The target was the FeoA domain-containing protein from Thermodesulforhabdus norvegica.

Target sequence: MLMKDDNPKCGLFYESRGGSTSGREEVIPLSETKPGDQVRLVRLDGGRLMCARLAHMGLYPGVQVTVVSGGRGAPVIVRKGHSTISIGRGMSRKILVQKLNPS

Starting nanobody sequence: QVQLQESGGGLVQAGGSLRLSCKASGITIRNNTMTWYRQAPGKERELVALITTRGREYTVDSVKGRFTISRDNVQNTVYLEMNNLKPEDTAVYYCNALNAVTMKDYWGQGTQVTVSS

Predicted complex (target, then binder):
Amino acid sequence: MLMKDDNPKCGLFYESRGGSTSGREEVIPLSETKPGDQVRLVRLDGGRLMCARLAHMGLYPGVQVTVVSGGRGAPVIVRKGHSTISIGRGMSRKILVQKLNPS
Amino acid sequence: QVQLQESGGGLVQAGGSLRLSCKASGITIRNNTMTWYRQAPGKERELVALITTRGREYTVDSVKGRFTISRDNVQNTVYLEMNNLKPEDTAVYYCNALNAVTMKDYWGQGTQVTVSS
């Protein structure tokens, strides 16, 4: 018997195959990112409804975005291509991202 | 065979302290993002604390200053030090290991923490 039947994760995980990844593979909650961070979404820890809402906005595991503003206590604004997306504080804690640029 | 085994849960009075342990086998915790989650009855599982492969620690605001995540790479064990416990901290606490390269994860079975007032 494992986790509960309605695992809150979307069931989608980004699988990466690559060379050297230490230091560039640090995974943090989106809520803990800083403006200017380039990140890849790696896991959504919400239920299926949250994941569907994020997917509708083009946000799912594997997607790369740049953090525009936000951080502690405020909504996190990210840029995907030419679009900006505002992600509420509570939801941003449930999104794990991989930092692509050391800082 | 990957296994994560949580321990250290129990019943404690409000204001008390507990230390949870998550002993890993079949993986090296140094190469994984290690996370503590908790789930209270009828609620969604929520992230509590995370330690990155580089050893950087994160805790959510509701437990900041009270909970500390740490790891011992020699013993292959992750800890959650919980101080000044409150009834709202009552939950099953789960350890999760996320491989930073493959993005595969593993879960422990959980340990119950009950905080009485």
């Amino acid at each position: 018997m494992l986790m509960k039947d309605d695992n809150p994760k979307c069931g989608l995980f980004y699988e990466s195959r690559g060379g050297s990844t230490s230091g560039r593979e640090e995974v943090i909650p989106l809520s803990e990112t800083k403006p200017g961070d380039q990140v890849r979404l790696v896991r959504l820890d919400g239920g299926r409804l949250m994941c569907a809402r994020l997917a509708h906005m083009g946000l799912y595991p594997g997607v790369q975005v740049t953090v525009v503003s936000g951080g502690r206590g405020a909504p996190v604004i990210v840029r995907k291509g030419h679009s900006t997306i505002s992600i509420g504080r509570g939801m941003s804690r449930k999104i794990l991202v991989q930092k692509l640029n050391p800082s | 065979q990957v296994q994560l085994q949580e321990s250290g849960g129990g019943l404690v009075q409000a204001g008390g302290s507990l230390r949870l342990s998550c002993k890993a086998s079949g993986i090296t915790i140094r190469n994984n993002t290690m996370t503590w989650y908790r789930q209270a009855p009828g609620k969604e599982r929520e992230l509590v604390a995370l330690i990155t492969t580089r050893g950087r620690e994160y805790t959510v605001d509701s437990v900041k200053g009270r909970f500390t995540i740490s790891r011992d790479n020699v013993q292959n064990t992750v800890y959650l030090e919980m101080n000044n416990l409150k009834p709202e901290d009552t939950a099953v606490y789960y350890c999760n290991a996320l491989n930073a390269v493959t993005m595969k994860d593993y879960w422990g079975q959980g340990t119950q923490v009950t905080v009485s007032s």

All structures and binding changes described here were computed predictions, not experimental observations.

Our model estimated that the first mutation, D105E in the binder's CDR3 loop, diminished binding. D105 had formed a salt bridge with the target's R43. Glutamate kept the negative charge but carried it one carbon farther out, which suggested that reach mattered here. The mutant could not be placed reliably on the target, so that remained an inference, and the starting design stayed the current lead.

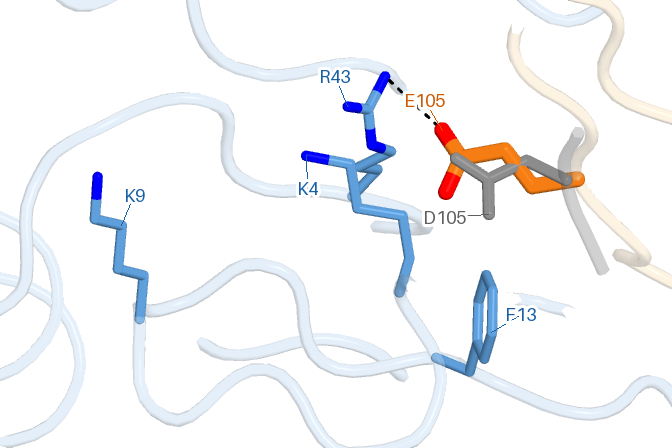
D105E is shown with the old side chain in gray, the new one in orange, and target residues K4, K9, F13 and R43 in blue. Each close-up shows one of several predicted models, with close polar atoms joined by dashes; the text goes by what most predictions agree on, which may be fewer bonds.

The predicted effect on affinity of R54Y in CDR2 together with D105N was detrimental. R54 had rested against the target's E26, and no dependable structure emerged for the mutant. Asparagine is about the size of aspartate but neutral, so it could not have kept the salt bridge to the target's R43. Either mutation might have caused the loss, and neither was kept.

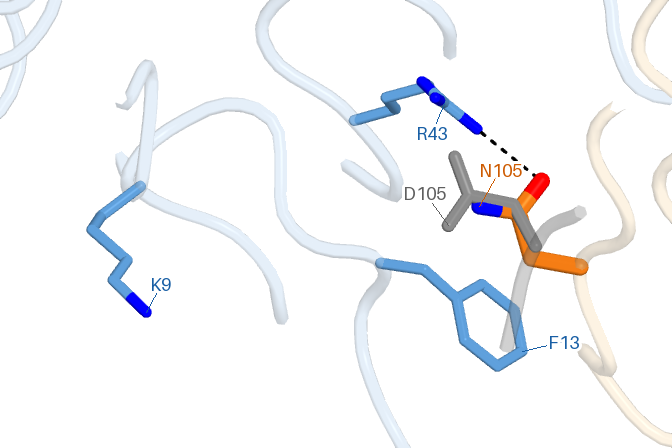
D105N is shown with target residues K9, F13 and R43.

Following V101R in CDR3, the binder was expected to bind about as strongly as before. Valine had only grazed the target's T21 and E25, and arginine brushed S16 and S20 just as lightly. With so little contact either way, the position seemed able to take a long, charged side chain without gain or cost. The current lead was unchanged.

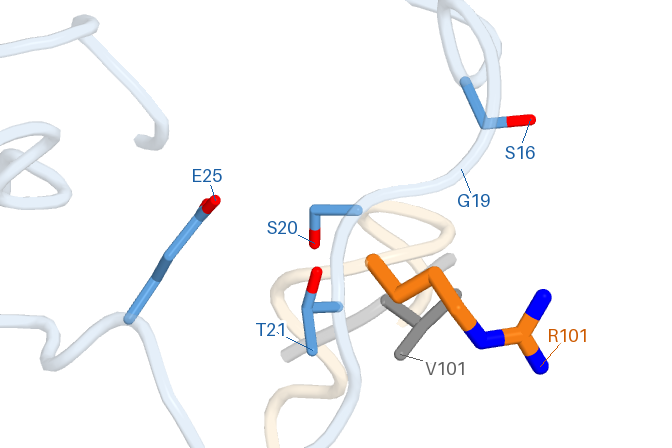
V101R is shown with target residues S16, S20, T21 and E25.

The binder was next modified through M103L in CDR3, and its predicted affinity rose. Leucine lay against the same target residues as methionine: Y14, V42 and Q98. The binder shifted, however, so that its T33 hydrogen-bonded to the backbone of the target's V27, its L98 met V27, and its Y58 met the target's P29. The shorter, less flexible leucine may have let the surfaces settle together more snugly. This mutant became the current lead.

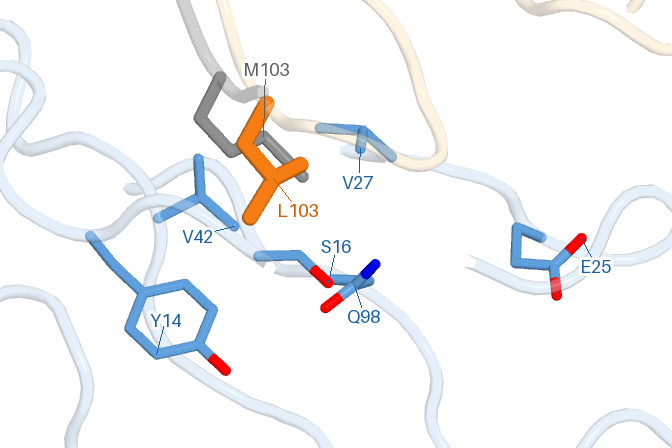
M103L is shown among target residues Y14, V27, V42 and Q98.

Our model estimated that L50N with T52I, both in CDR2, greatly diminished binding. L50 had sat against the target's P29, while T52 had hydrogen-bonded to the target's E26. The mutant's placement was too uncertain to read, but chemistry suggested possible causes: asparagine offered a polar amide to a nonpolar proline ring, and isoleucine lacked threonine's hydroxyl. Both mutations were dropped.

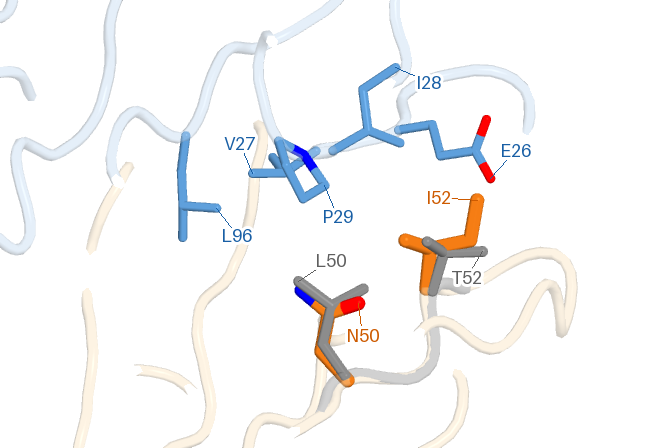
T52I and L50N are laid onto the earlier design's pose, beside target residues E26, V27, I28, P29 and L96.

The computed effect of A100S with L103N, both in CDR3, was strongly detrimental. Serine kept the backbone hydrogen bond to the target's Q98, though not alanine's packing against E25. Asparagine only skimmed the target around Y14 and V42, where leucine had fitted closely. The binder's L50 gained contact with the target's L96, but its T33 lost the bond to V27. A polar residue probably suited the largely nonpolar patch poorly, although A100S may have contributed. The pair was discarded.

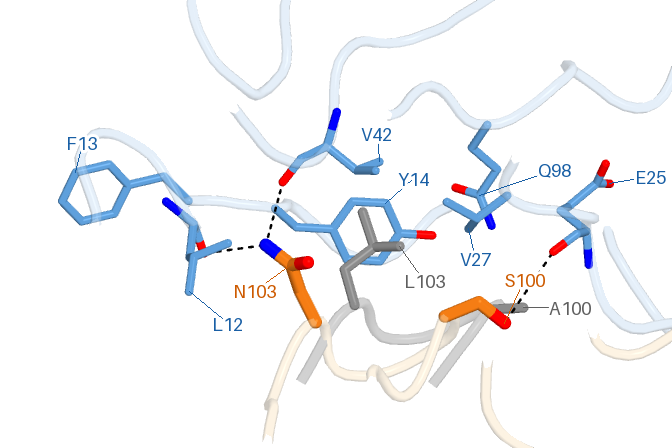
L103N and A100S are shown with target residues Y14, E25, V42 and Q98.

Following T33S in CDR1 and V101F, the binder was predicted to bind much more weakly. Serine lost the hydrogen bond to the target's V27 backbone. Valine had by now nestled against the target's G19, S20 and E25, whereas phenylalanine scarcely reached T21. The binder's L50, L103 and D105 also lost packing, despite gains that included a salt bridge from its R54 to the target's E26. The rigid ring may have unsettled the fit, but it was not tested alone. Neither change was retained.

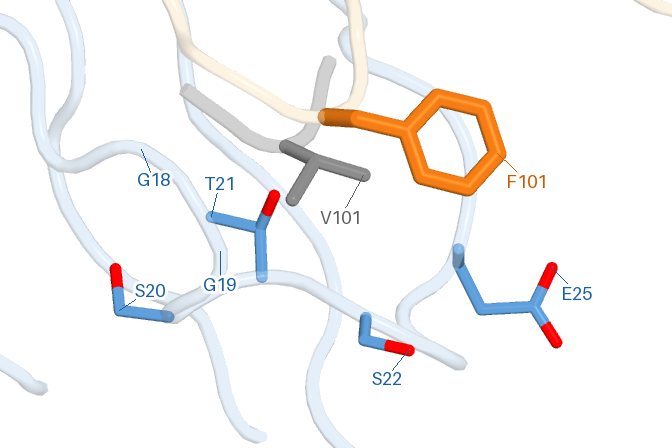
V101F is shown near target residues G19, S20, T21 and E25.

With the CDR2 mutations T53D and R56Y, modelled affinity fell steeply. T53 had hydrogen-bonded to the backbone of the target's E25, and R56 had formed a salt bridge with E26. No trustworthy pose was found for the mutant. Adding a negative charge and removing a positive one beside these glutamates plausibly turned attraction into repulsion. The current lead stood.

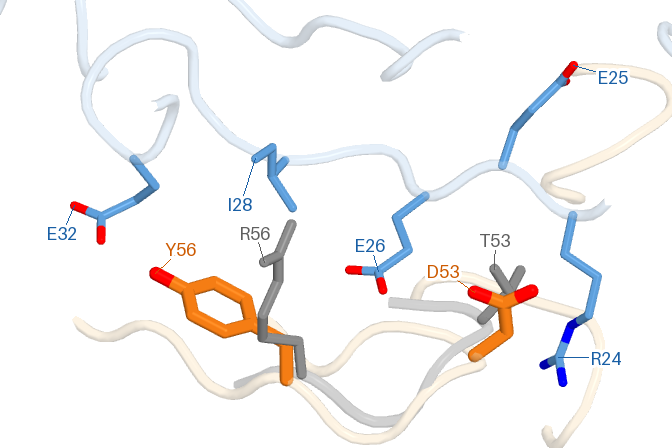
R56Y and T53D are shown with target residues R24, E25, E26, I28 and E32.

Our model estimated that R54K with L103F weakened binding. Lysine still leaned on the target's E26, and phenylalanine still met Y14, V42 and Q98, so the local contacts explained little. Farther off, the binder's T33 lost its bond to the target's V27, and its D105 parted from the target's L12. The larger ring might have propped the surfaces apart, though R54K could not be cleared of blame. Both were set aside.

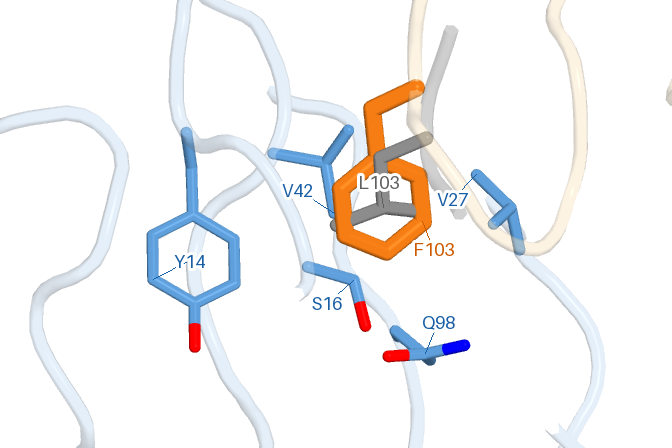
L103F is shown among target residues Y14, V27, V42 and Q98.

The expected effect on affinity of T33S with T52S was beneficial. Each mutation removed a methyl group but kept a hydroxyl, and the hydrogen bonds survived, from S33 to the target's V27 backbone and from S52 to the target's E26. The binder's R56 also gained packing against the target's I28. Smaller side chains may have allowed a closer approach, but T33S had fared badly alongside V101F, so its own contribution was unclear. This double mutant became the current lead.

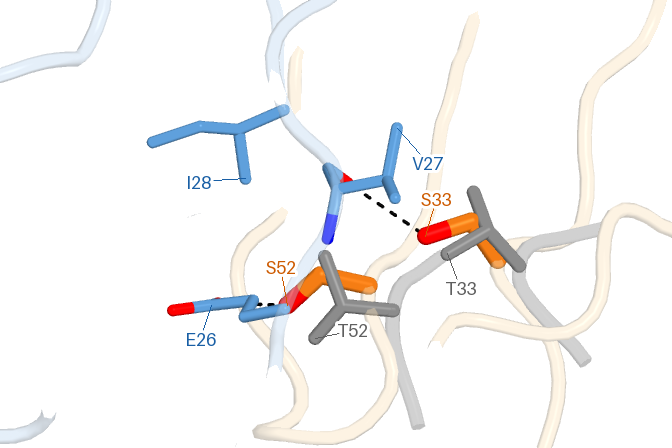
T52S and T33S are shown along target residues E26, V27 and I28.

Following V101R and the reversion L103M, the binder was expected to bind more weakly. Arginine traded valine's packing against the target's E25 for a backbone hydrogen bond to S16. Methionine kept the target's V42 and Q98 but met Y14 in place of F13, and the binder's D105 lost contact with the target's L12. The result agreed with the earlier preference for leucine, without isolating it. The mutant was not taken further.

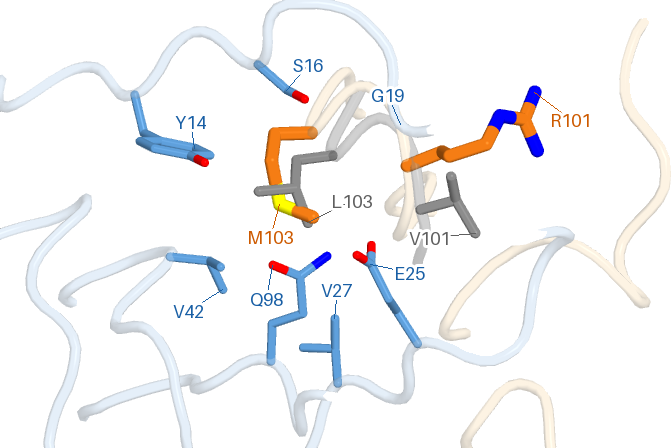
L103M and V101R are shown with target residues Y14, S16, E25, V42 and Q98.

The binder was then altered through the reversions S33T and L103M, and its computed affinity dropped sharply. Threonine touched the target's V27 without bonding to its backbone, while methionine lay against R40 and V42, away from F13 and Q98. The binder's S52 lost its hydrogen bond to the target's E26, and its R56 and L98 lost packing. Such scattered losses suggested that the pair affected how the whole binder sat. S33 and L103 stayed.

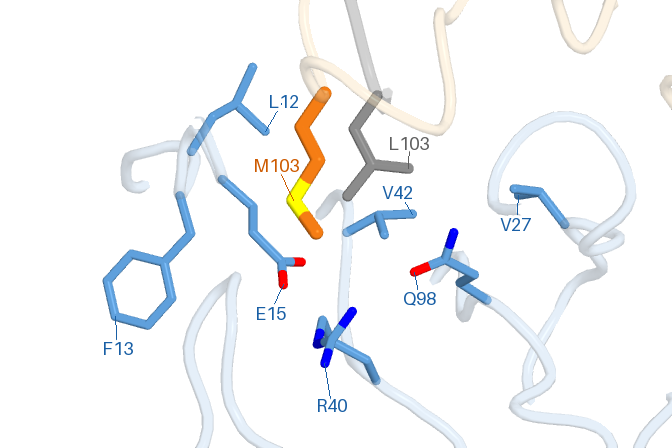
L103M is shown with target residues F13, R40, V42 and Q98.

Our model estimated that L98K in CDR3 reduced binding. Leucine had pressed against the target's nonpolar L12 and V27. Lysine reached V27 and V42 but brought its positive charge close to the target's R43. The binder's W107 gained contact with R43, while its D105 lost contact with L12. Charge repulsion in a largely hydrophobic site was the likely cost, and leucine was kept.

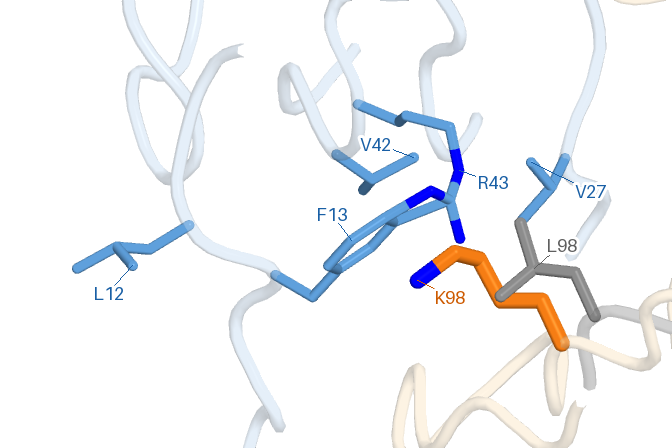
L98K is shown with target residues L12, F13, V27, V42 and R43.

The modelled effect of L50I with R56Y was severely detrimental. Isoleucine sat more firmly against the target's P29 than leucine had. Tyrosine, however, merely rested on the target's E26, whereas arginine had formed a salt bridge there, packed against I28 and hydrogen-bonded to the E32 backbone. The binder's S33 also lost its hydrogen bond, and its D61 lost a salt bridge to the target's R93. Both mutants containing R56Y thus fared badly, which pointed to the arginine's value without proving it. The current lead remained.

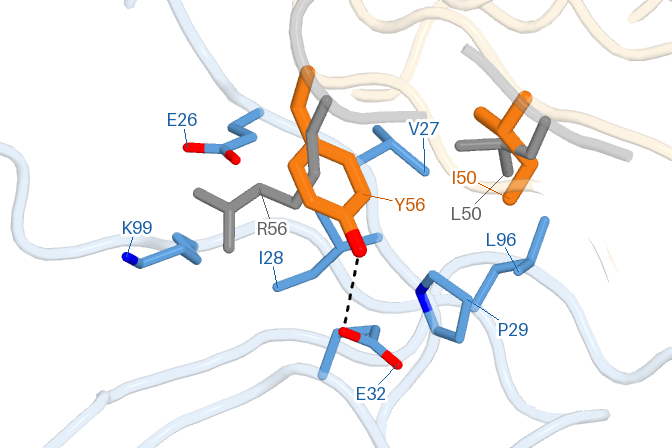
R56Y and L50I are shown with target residues E26, I28, P29 and E32.

Following L98I and V101R, the binder was predicted to bind more strongly. Isoleucine gave up the target's L12 but stayed against V27, which the binder's S33 now packed against too. Arginine kept contact with the target's E25 and added a backbone hydrogen bond to Q98. V101R had brought no gain alone in the starting design, so any benefit from it probably depended on its surroundings, and L98I might equally have been responsible. Both were carried into the current lead.

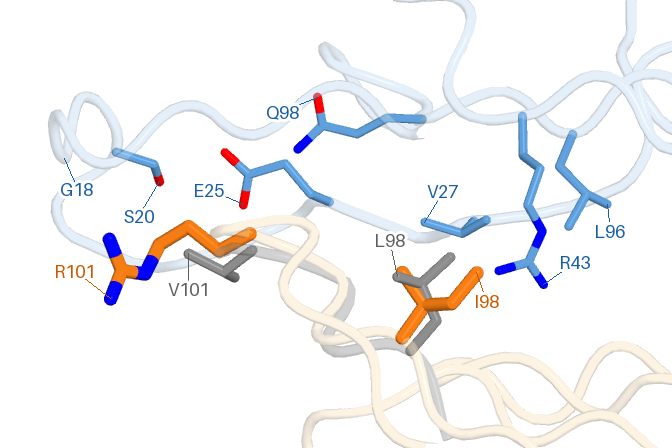
V101R and L98I are shown with target residues E25, V27, R43 and Q98.

When the binder was modified through Y58D in CDR2 and T102S in CDR3, its predicted affinity fell. Tyrosine had spanned the target's P29, E32 and R93. Aspartate no longer reached R93 and set a negative charge beside E32, which the binder's R56 now also contacted. Position 102 made only glancing contact before and after, so Y58D seemed the likelier cause. Neither was adopted.

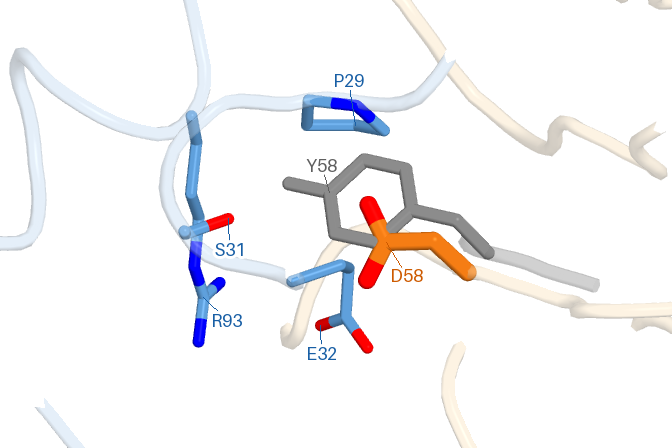
Y58D is shown with target residues P29, S31, E32 and R93.

Our model estimated that N96F with T102F, both in CDR3, diminished binding greatly. F96 lay against the target's R43 but could not replace asparagine's hydrogen bond to it, and F102 found no lasting partner. The binder shifted, bringing its T53 against the target's R24. Its L50 left the target's P29, and its A100 and R101 lost their backbone bonds to Q98. Bulk at a small polar site may have forced the move. The mutant was discarded.

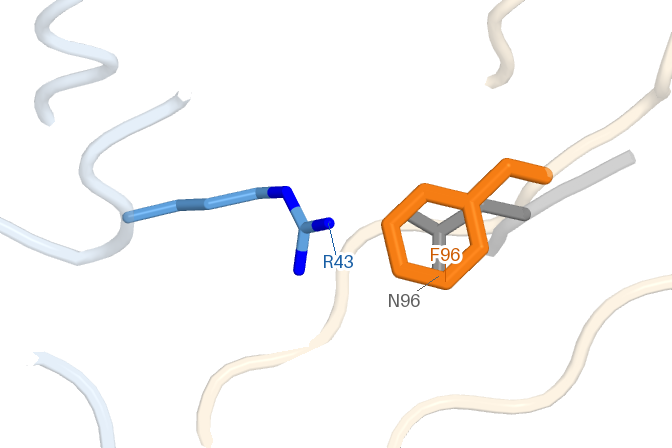
N96F is shown beside the target's R43.

No appreciable effect on affinity was expected from N31R in CDR1. Neither asparagine nor arginine made sustained contact with the target, so the added length and charge apparently had nothing to act on. The current lead kept N31.

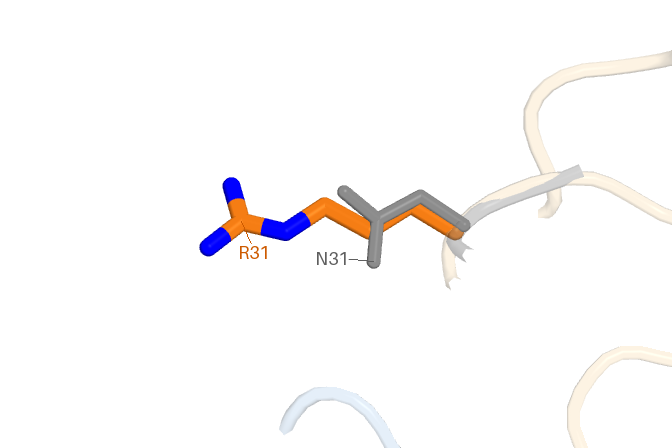
N31R is shown with no target residue close enough to be drawn.

Following Y58K and N96Q, the binder was predicted to bind far more weakly. Lysine formed a salt bridge with the target's E32 but gave up the ring's contacts with P29 and R93. Glutamine, one carbon longer than asparagine, hardly engaged the target's R43, and the binder's D105 lost a hydrogen bond to the target's Y14. The new charge pair apparently could not repay these losses, and neither mutation was kept.

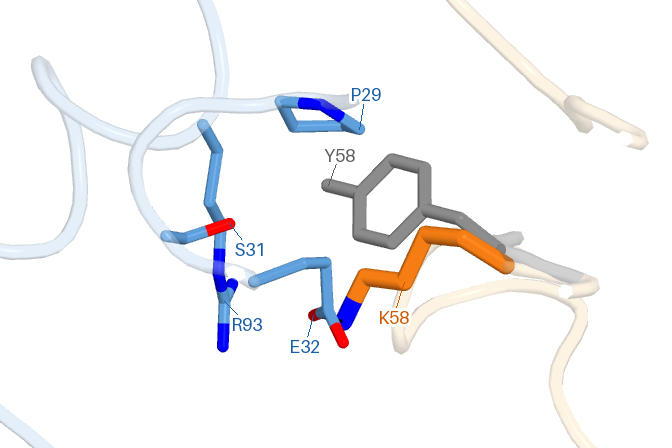
Y58K is shown with target residues P29, S31, E32 and R93.

The best design overall was the lead reached with L98I and V101R, which also carried T33S, T52S and M103L. It was predicted to bind far better than the starting nanobody, with moderate confidence in the modelled interface.

Final sequence: QVQLQESGGGLVQAGGSLRLSCKASGITIRNNSMTWYRQAPGKERELVALISTRGREYTVDSVKGRFTISRDNVQNTVYLEMNNLKPEDTAVYYCNAINARTLKDYWGQGTQVTVSS

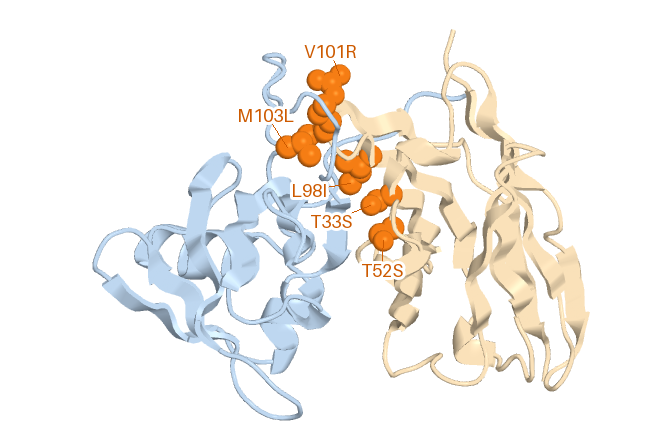
The whole final complex is shown with the target in pale blue, the binder in pale orange, and side chains that differ from the start as orange spheres.

The predictions favored a binder that followed the target's stretch from E25 to E32 closely. Small hydroxyl side chains at binder positions 33 and 52, best as a pair of serines, bonded to the V27 backbone and to E26. The binder's T53 bonded to the E25 backbone, its positive R56 paired with E26, and its nonpolar L50 and aromatic Y58 covered P29. In the framework, the unmutated Y37 hydrogen-bonded to the target's R43 and D45, and D61 paired with the target's R93.

In CDR3, the predictions favored branched, medium-sized hydrophobic residues: I98 against the target's V27 and, with the clearest evidence, L103 against F13, V42 and Q98. The target's R43 was best served by short polar partners, the binder's N96 and negatively charged D105, while binder positions 100 and 101 held the target's Q98 through backbone bonds. The results argued against lengthening the partners of R43, placing like charges together, putting polar or aromatic residues at binder position 103, and giving up the binder's R56 or Y58, although several of these cautions rested on paired mutations.